Editing a helical minibinder against a Nocardia DUF4873 protein

The starting design was an 82-residue minibinder that laid two helices against a DUF4873 domain-containing protein from Nocardia. The target sequence may represent a single domain of that protein.

Target: MSFGHGHENDHFDGYAGAAELTVGETPLRVEVTMRGFFHPADGRYQWYGRVVSDDLAELVGSRKSQVSIRTEHGSASATVWEPDLWGRYRIRGFGMPPFEISGIADEEN

Starting design: HSSEEERQLRQQQRERRQFRQWLRRQLRKAKRRLKKLLARLAQQPSGSAAARKIRRRIRRLRLIMMDIKQMLAELDRQQAQQ

Computed backbone of the complex, before any changes:
């Protein structure tokens, strides 16, 4: 039993990897997956995703919390909330994301 | 009260400036990449598979650039109304 795999599924615009998430004064190393969306008519850029962390639940619980997120590409303010059944939190921000737009990056190897 | 509102306004203004600068940086990168893709396209045989792939990348890049330009124009319009 094998699935046929789509050949054009690699249109990932965003960031997947390690990040530092600061809750209050407490920094955490986390794994994130984030995507960004243009809203040109409003002059807005929204980005969101999921945060995987063993320690975030103890700091945030079920509350909506303001955090800072940093990757190798940049830093930004964000909100985390709503853990799923595996303890992964939603993360959302607006404006300058903590990443570069992947479709612009030089992909010529 | 008033001090907190002033701090929040200054933070929003900083974030707006950073976002505009980030958008301009993305647009500059896109222009450089477009130049590279056009140069590579010129080196490919007409009708080749490589040429078709490069043209698709160029089309996608131009759409991204249009979105960024429209966002920058909207940000300028919003600032002029304040």
């Amino acid at each position: 039993m094998s699935f046929g795999h789509g050949h054009e599924n690699d249109h990932f615009d965003g960031y997947a990897g390690a990040a530092e998430l600061t809750v209050g004064e407490t920094p955490l190393r986390v794994e994130v997956t984030m995507r960004g969306f243009f809203h040109p008519a409003d002059g807005r850029y929204q980005w969101y995703g999921r945060v995987v962390s063993d320690d975030l639940a103890e700091l945030v619980g079920s509350r909506k919390s303001q955090v800072s997120i940093r990757t190798e590409h940049g830093s930004a303010s964000a909100t985390v909330w709503e853990p799923d059944l595996w303890g992964r939190y939603r993360i959302r921000g607006f404006g300058m994301p903590p990443f570069e737009i992947s479709g612009i990056a030089d992909e010529e190897n | 009260h008033s001090s907190e509102e002033e701090r929040q306004l200054r933070q929003q203004q900083r974030e707006r400036r950073q976002f505009r600068q980030w958008l301009r940086r993305q647009l500059r990168k896109a222009k450089r990449r477009l130049k590279k893709l056009l140069a590579r396209l010129a080196q490919q045989p007409s009708g080749s598979a490589a040429a078709r792939k490069i043209r698709r990348r160029i089309r996608r890049l131009r759409l991204i650039m249009m979105d960024i330009k429209q966002m920058l124009a909207e940000l300028d319009r919003q600032q002029a109304q304040q």

On the binder's first helix, Phe19 and Trp22 rested against the target's Tyr45 and Met96, while Gln26 and Lys29 made polar contacts with the target's Glu100. On the second, Ile64, Ile68 and Met71 gathered around the target's Phe38. Both helices touched the target's Ile104, and binder arginines paired with acidic target residues.

All structures and binding effects here were computed, and none was tested experimentally. Each trial edited the best design so far, called the template, and was compared with it.

Trial 1 made Q26Y, which greatly underperformed in silico. Gln26 had hydrogen-bonded to the target's Glu100 and lain against its Ile101. The tyrosine variant could not be placed reliably on the target, so no new contacts were available to explain the result.

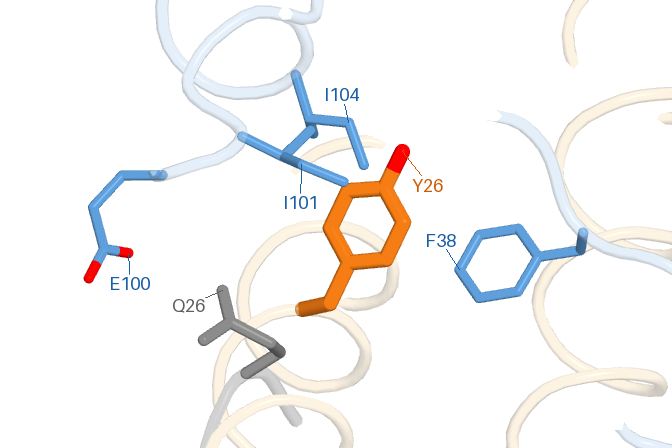
Q26Y near target Phe38, Glu100, Ile101 and Ile104, with the old side chain in gray, the new in orange and target residues in blue. In every panel, a dashed line is a polar contact in that particular model; a bond that most other predictions lack is treated as absent in the text.

In trial 2, Q12H was predicted to improve binding and entered the template. Gln12 had lacked a steady partner, whereas histidine lay against the target's Arg44. The binder shifted, giving up some contacts with the target's Met96 and Tyr45, and binder Glu15 gained a salt bridge to Arg44 and packing against the target's Phe94 and Gly95. A histidine ring can stack on arginine's flat guanidinium group, which may have favored this arrangement.

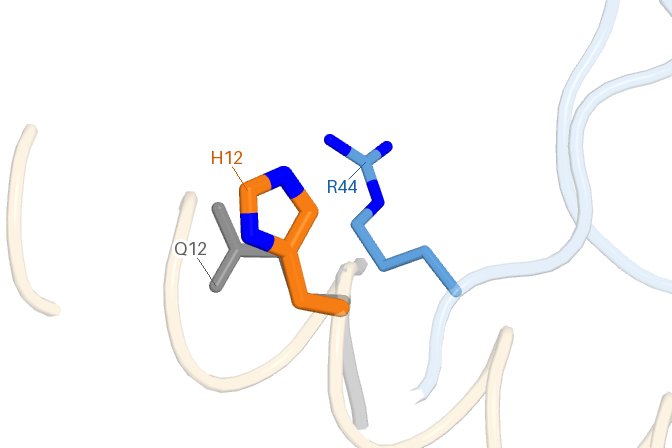
Q12H beside target Arg44, with the old binder laid onto the new pose.

Trial 3 repeated Q26Y on the new template, and the modelled interface deteriorated sharply. Glutamine's amide had hydrogen-bonded to the target's Glu100 and the backbone of its Ile101. Tyrosine offered only packing, against the target's Ile101 and Ile104. The binder also moved, breaking the Glu15 contacts, which suggests that this template could not readily accommodate the ring.

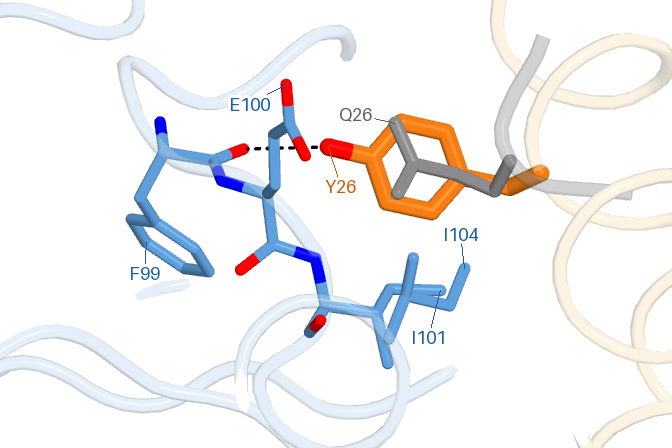
Q26Y with target Phe99, Glu100, Ile101 and Ile104.

Trial 4 combined Q18R+R33K+L63F and was expected to reduce affinity. Arg33 had formed a salt bridge with the target's Asp106; lysine instead reached the target's Gly103 backbone and Ile104. Arg18, like the glutamine before it, only grazed the target's Met96, and Phe63 found no lasting partner. The binder shifted and lost its Glu15 contacts, though no single edit could be blamed.

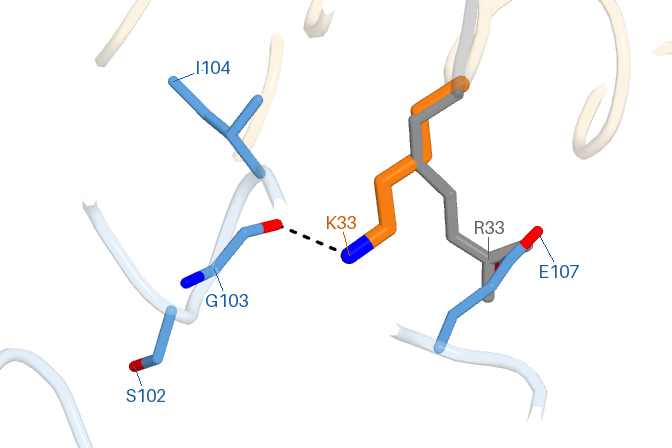
R33K near target Gly103, Ile104 and Glu107, with the old binder laid onto the new pose.

F19S+R25N+A30Y, in trial 5, underperformed in silico. Phe19 had packed against the target's Phe38, Tyr45 and Gly95. Serine hydrogen-bonded to the Tyr45 backbone but no longer reached Phe38. Tyr30 added the target's Ile101 to alanine's contact with Ile104, and Asn25 scarcely met the target. Losing the aromatic ring at position 19 plausibly outweighed the gains, although the edits were not separated.

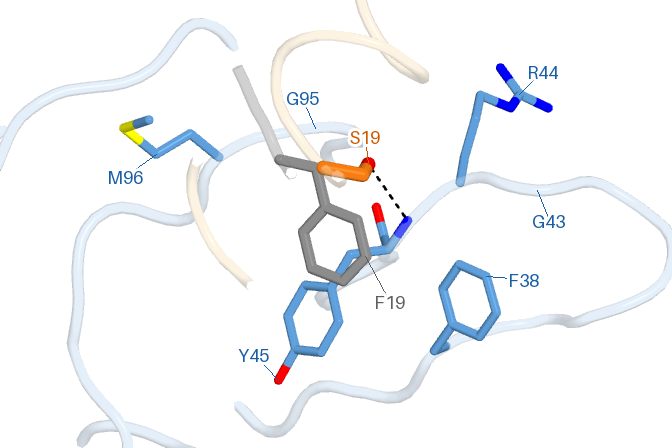
F19S among target Phe38, Arg44, Tyr45 and Gly95.

Trial 6, L61I, left predicted binding about the same, and the template kept leucine. Both isomers packed against the target's Ile104, suggesting that this hydrophobic contact was indifferent to where the side chain branched.

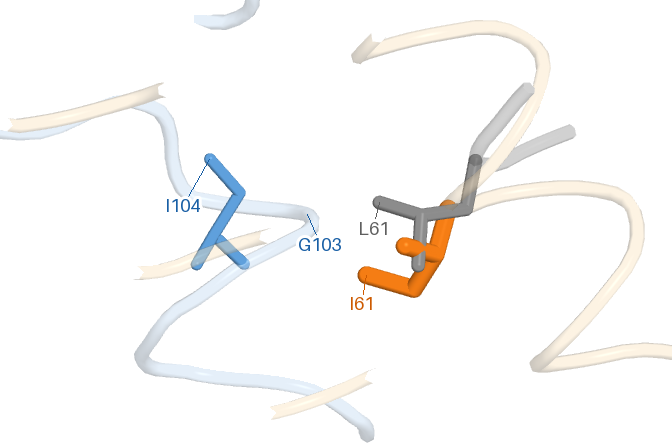
L61I beside target Gly103 and Ile104.

With R16G+R57K+I64T in trial 7, the modelled interface deteriorated. Glycine removed Arg16's hydrogen bond to the backbone of the target's Asp42, and it generally weakens helices. Lys57 preserved the salt bridge to the target's Glu107. Ile64 had touched the target's His11, Gly103 and Ile104, while the smaller, more polar threonine met Phe38 and Ile104 in a shifted pose lacking the binder's Glu15 contacts. Several losses could have contributed.

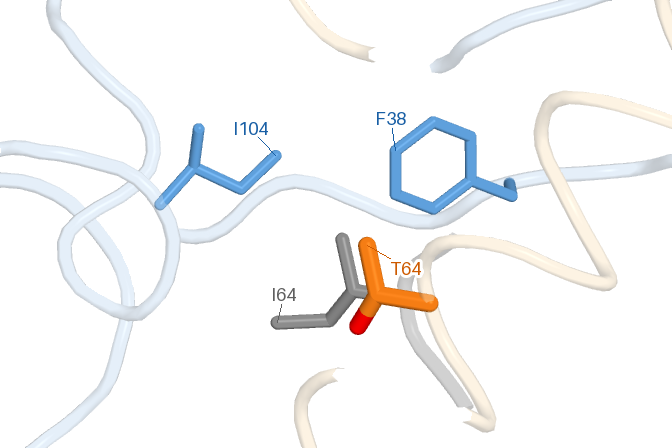
I64T with target Phe38 and Ile104, with the old binder laid onto the new pose.

Trial 8 introduced H12K+Q26E+I64Q and was predicted to impair binding severely. Lys12 only brushed the target's Arg44, which carries the same charge. Glu26 kept the backbone hydrogen bond to the target's Ile101 but placed a negative charge beside its Glu100. Gln64 bonded to the backbone of the target's Ser102 while giving up the packing on Gly103 and Ile104. Charge repulsion and lost hydrophobic contact probably acted together.

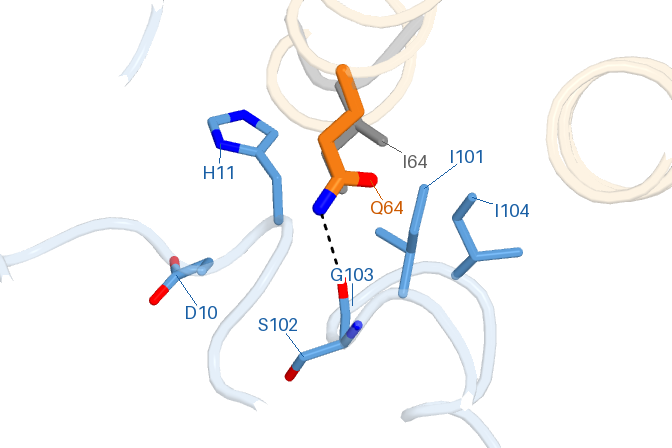
I64Q among target His11, Ser102, Gly103 and Ile104.

In trial 9, E74I was expected to hurt binding greatly. Glu74 had lain against the target's Phe38, whereas isoleucine met its Gly43. The binder shifted, recovering early contacts with the target's Met96 and Tyr45 but losing those of its own Glu15. Glutamate can pack through its methylene groups while leaving its charge in water, a combination that may have suited this site better than a branched hydrocarbon.

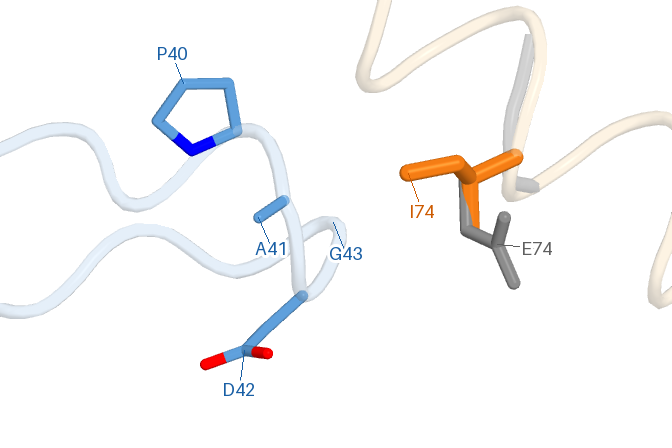
E74I near target Pro40, Ala41, Asp42 and Gly43, with the old binder laid onto the new pose.

Trial 10, R40L+L63R+I64N, underperformed in silico. Neither Leu40 nor Arg63 held a steady contact, and their predecessors had offered little. Asn64 touched the target's Phe12 in place of its His11, Gly103 and Ile104, and the binder's Glu15 contacts vanished as the pose changed. Like threonine and glutamine, asparagine may have been too polar here, though each arrived with other edits.

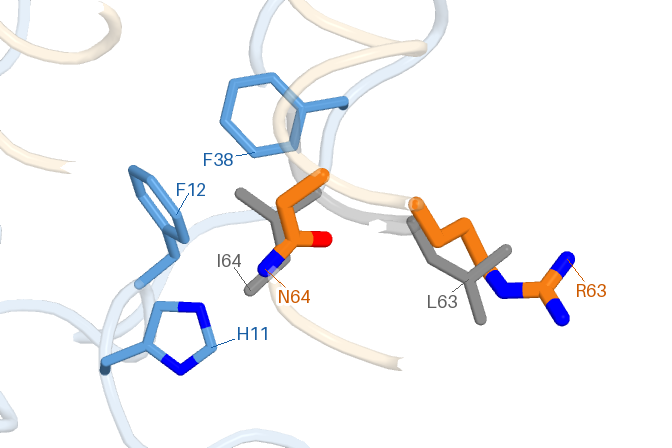
L63R+I64N near target His11, Phe12 and Phe38, with the old binder laid onto the new pose.

Q18L+L63T+E74M, in trial 11, was predicted to impair binding. Leu18 made fuller contact with the target's Met96 than glutamine had, and Thr63 had no steady partner. Met74, like isoleucine earlier, left the target's Phe38 for its Gly43, and the binder again shifted and lost its Glu15 contacts. The resemblance pointed to position 74 without establishing it as the cause.

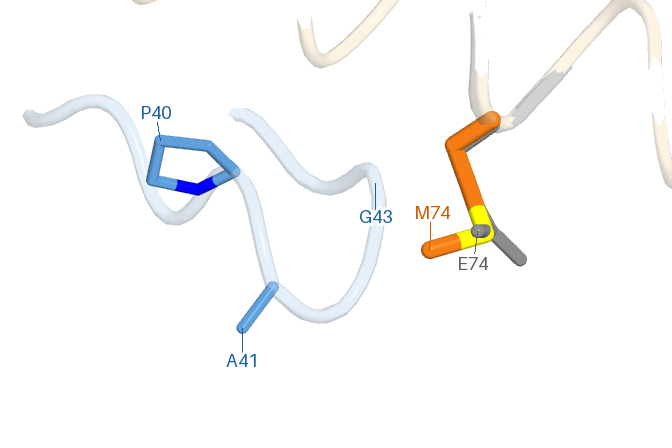
E74M near target Pro40, Ala41 and Gly43, with the old binder laid onto the new pose.

Trial 12 made R57K+R60K+E74I, and the modelled interface deteriorated. Both arginines had formed salt bridges with the target's Glu107. Lys57 switched to the target's Glu108, and Lys60 merely skimmed its His7 and Asp10, so conserving charge did not conserve the pairings. Ile74 met the target's Ala41 and Gly43, and the pose shifted at the expense of binder Glu15, as with E74I alone.

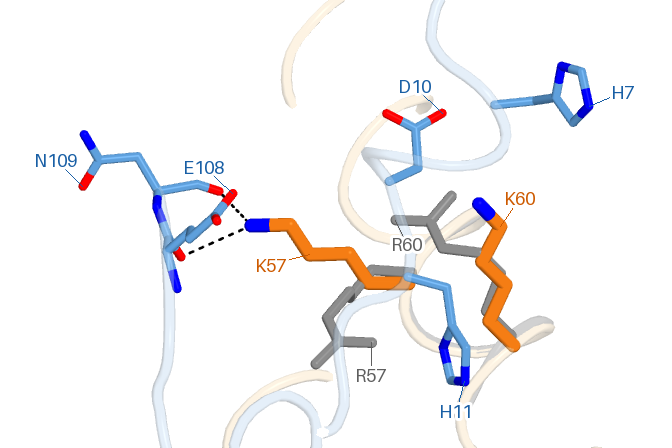
R57K+R60K near target His7, Asp10 and Glu108, with the old binder laid onto the new pose.

In trial 13, R25K+D67T+L75Q was expected to reduce affinity greatly. Position 25 had no steady contact before or after. Asp67 had hydrogen-bonded to the target's His11, whereas threonine lay against its Phe38. Leu75 had covered the target's Phe38 and Gly43, but glutamine hardly reached Gly43. Losing a hydrogen bond and a hydrophobic contact together may have caused the accompanying shift, which broke the binder's Glu15 contacts.

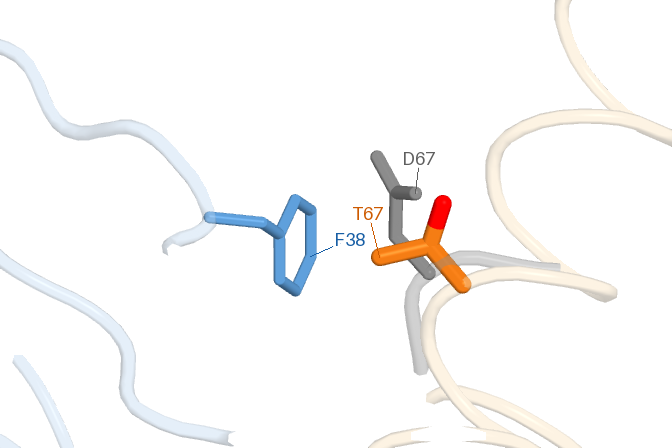
D67T beside target Phe38, with the old binder laid onto the new pose.

Trial 14, F19I, underperformed in silico. Isoleucine retained the target's Tyr45 and Gly95 but lost its Phe38, and a new contact between binder Trp22 and Tyr45 did not compensate. Since serine had also lost Phe38, position 19 seemed to need the reach of an aromatic ring as well as hydrophobicity.

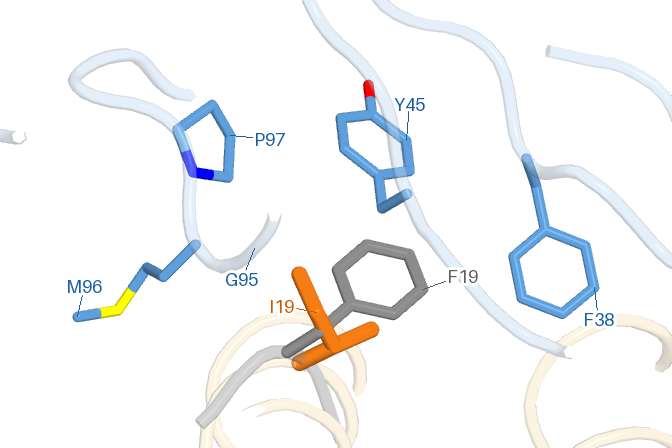
F19I among target Phe38, Tyr45, Gly95 and Met96.

Trial 15 combined Q18G+L75I+Q78V and was expected to enhance affinity, so all three edits entered the template. Gly18, like glutamine, only grazed the target's Met96. Ile75 gave up the target's Gly43 but kept hydrophobic contact with its Phe38. Val78 traded hydrogen bonds to the target's Pro40 and Gly43 backbones for packing against its Asp42, and binder Arg16 gained contact with Gly43. Compact nonpolar side chains may have fitted this loop better, but no edit could be credited alone.

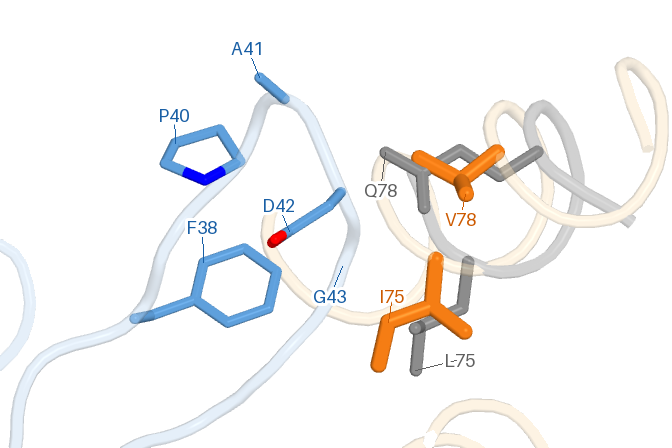
L75I+Q78V near target Phe38, Pro40, Asp42 and Gly43.

R25Y+R33E+K53R, in trial 16, performed about as well as the template in silico and was not carried forward. In the template, Arg25 and Arg33 formed salt bridges with the target's Glu100 and Asp106, respectively, and Lys53 bonded to its Asn109 backbone. The replacements made glancing contacts at most. The contacts did not explain this tolerance, although exposed polar pairs often contribute little because water competes for them.

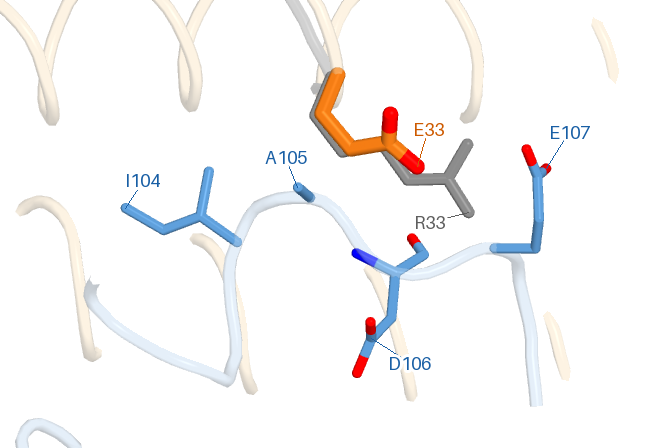
R33E beside target Ile104, Ala105, Asp106 and Glu107.

Trial 17 returned to Q26Y, which left predicted binding about unchanged, and the template kept glutamine. Tyrosine replaced glutamine's hydrogen bonds with packing against the target's Glu100, Ile101 and Ile104, while binder Lys29 lost its salt bridge to Glu100. Unlike in trial 3, the pose and the binder's Glu15 contacts held. The cost of tyrosine apparently depended on the rest of the binder.

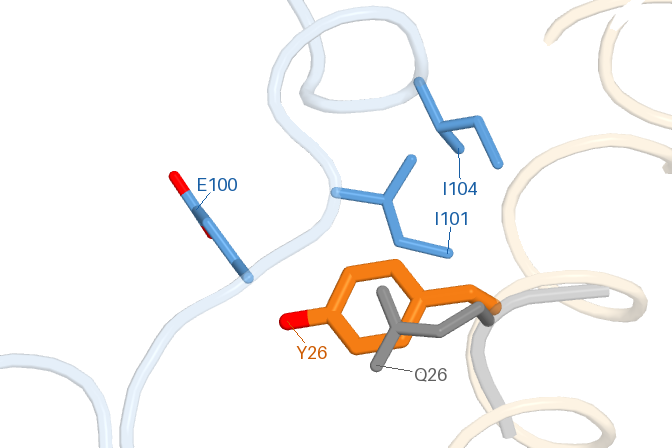
Q26Y with target Glu100, Ile101 and Ile104.

In trial 18, R24E was expected neither to help nor to hurt, and it was not adopted. Neither side chain engaged the target steadily, which probably explained why the charge could be reversed. Binder Glu15 lost its contact with the target's Gly95 at no evident cost.

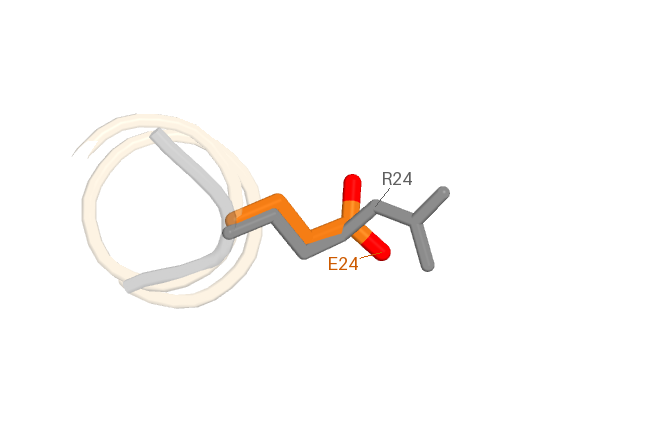
R24E, with no target residue close enough to be drawn.

The best design overall was the template from trial 15, carrying Q12H+Q18G+L75I+Q78V. It far outperformed the starting design in silico, and its interface was modelled with confidence.

Final design: HSSEEERQLRQHQRERRGFRQWLRRQLRKAKRRLKKLLARLAQQPSGSAAARKIRRRIRRLRLIMMDIKQMLAEIDRVQAQQ

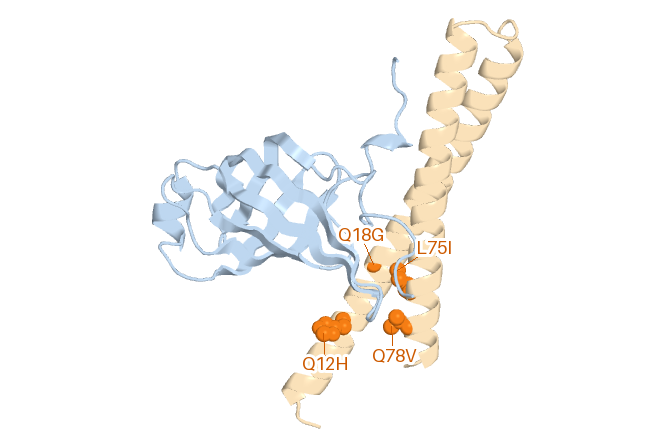
The whole final complex, with the target in pale blue, the binder in pale orange and side chains that differ from the start as orange spheres.

On the binder's first helix, the predictions favored His12 and Glu15 against the target's Arg44, and an aromatic Phe19 spanning its Phe38, Tyr45 and Gly95. Every shift that broke the Glu15 salt bridge accompanied poorer predicted binding, although Glu15 itself was never edited. Trp22, also unedited, covered the target loop from Met96 to Ile101. The neutral amide of Gln26 was the dependable partner for the target's Glu100 and Ile101.

On the second helix, the predictions favored aliphatic side chains at positions 61 and 64 against the target's Ile104, with Ile68, Met71 and Ile75 covering the patch formed by its Phe12 and Phe38. Glutamate was preferred at 74, and the best design placed Val78 against the target's Asp42, Asp67 by its His11, and Arg57 and Arg60 by its Glu107. Binder positions 24, 25, 33 and 53 tolerated change in the last template. The predictions argued against removing the ring at 19, placing isoleucine at 74 or relying on tyrosine at 26. Less certainly, because the edits came in combinations, they disfavored polar residues at 64 and 75 and like charges beside the target's Arg44 or Glu100.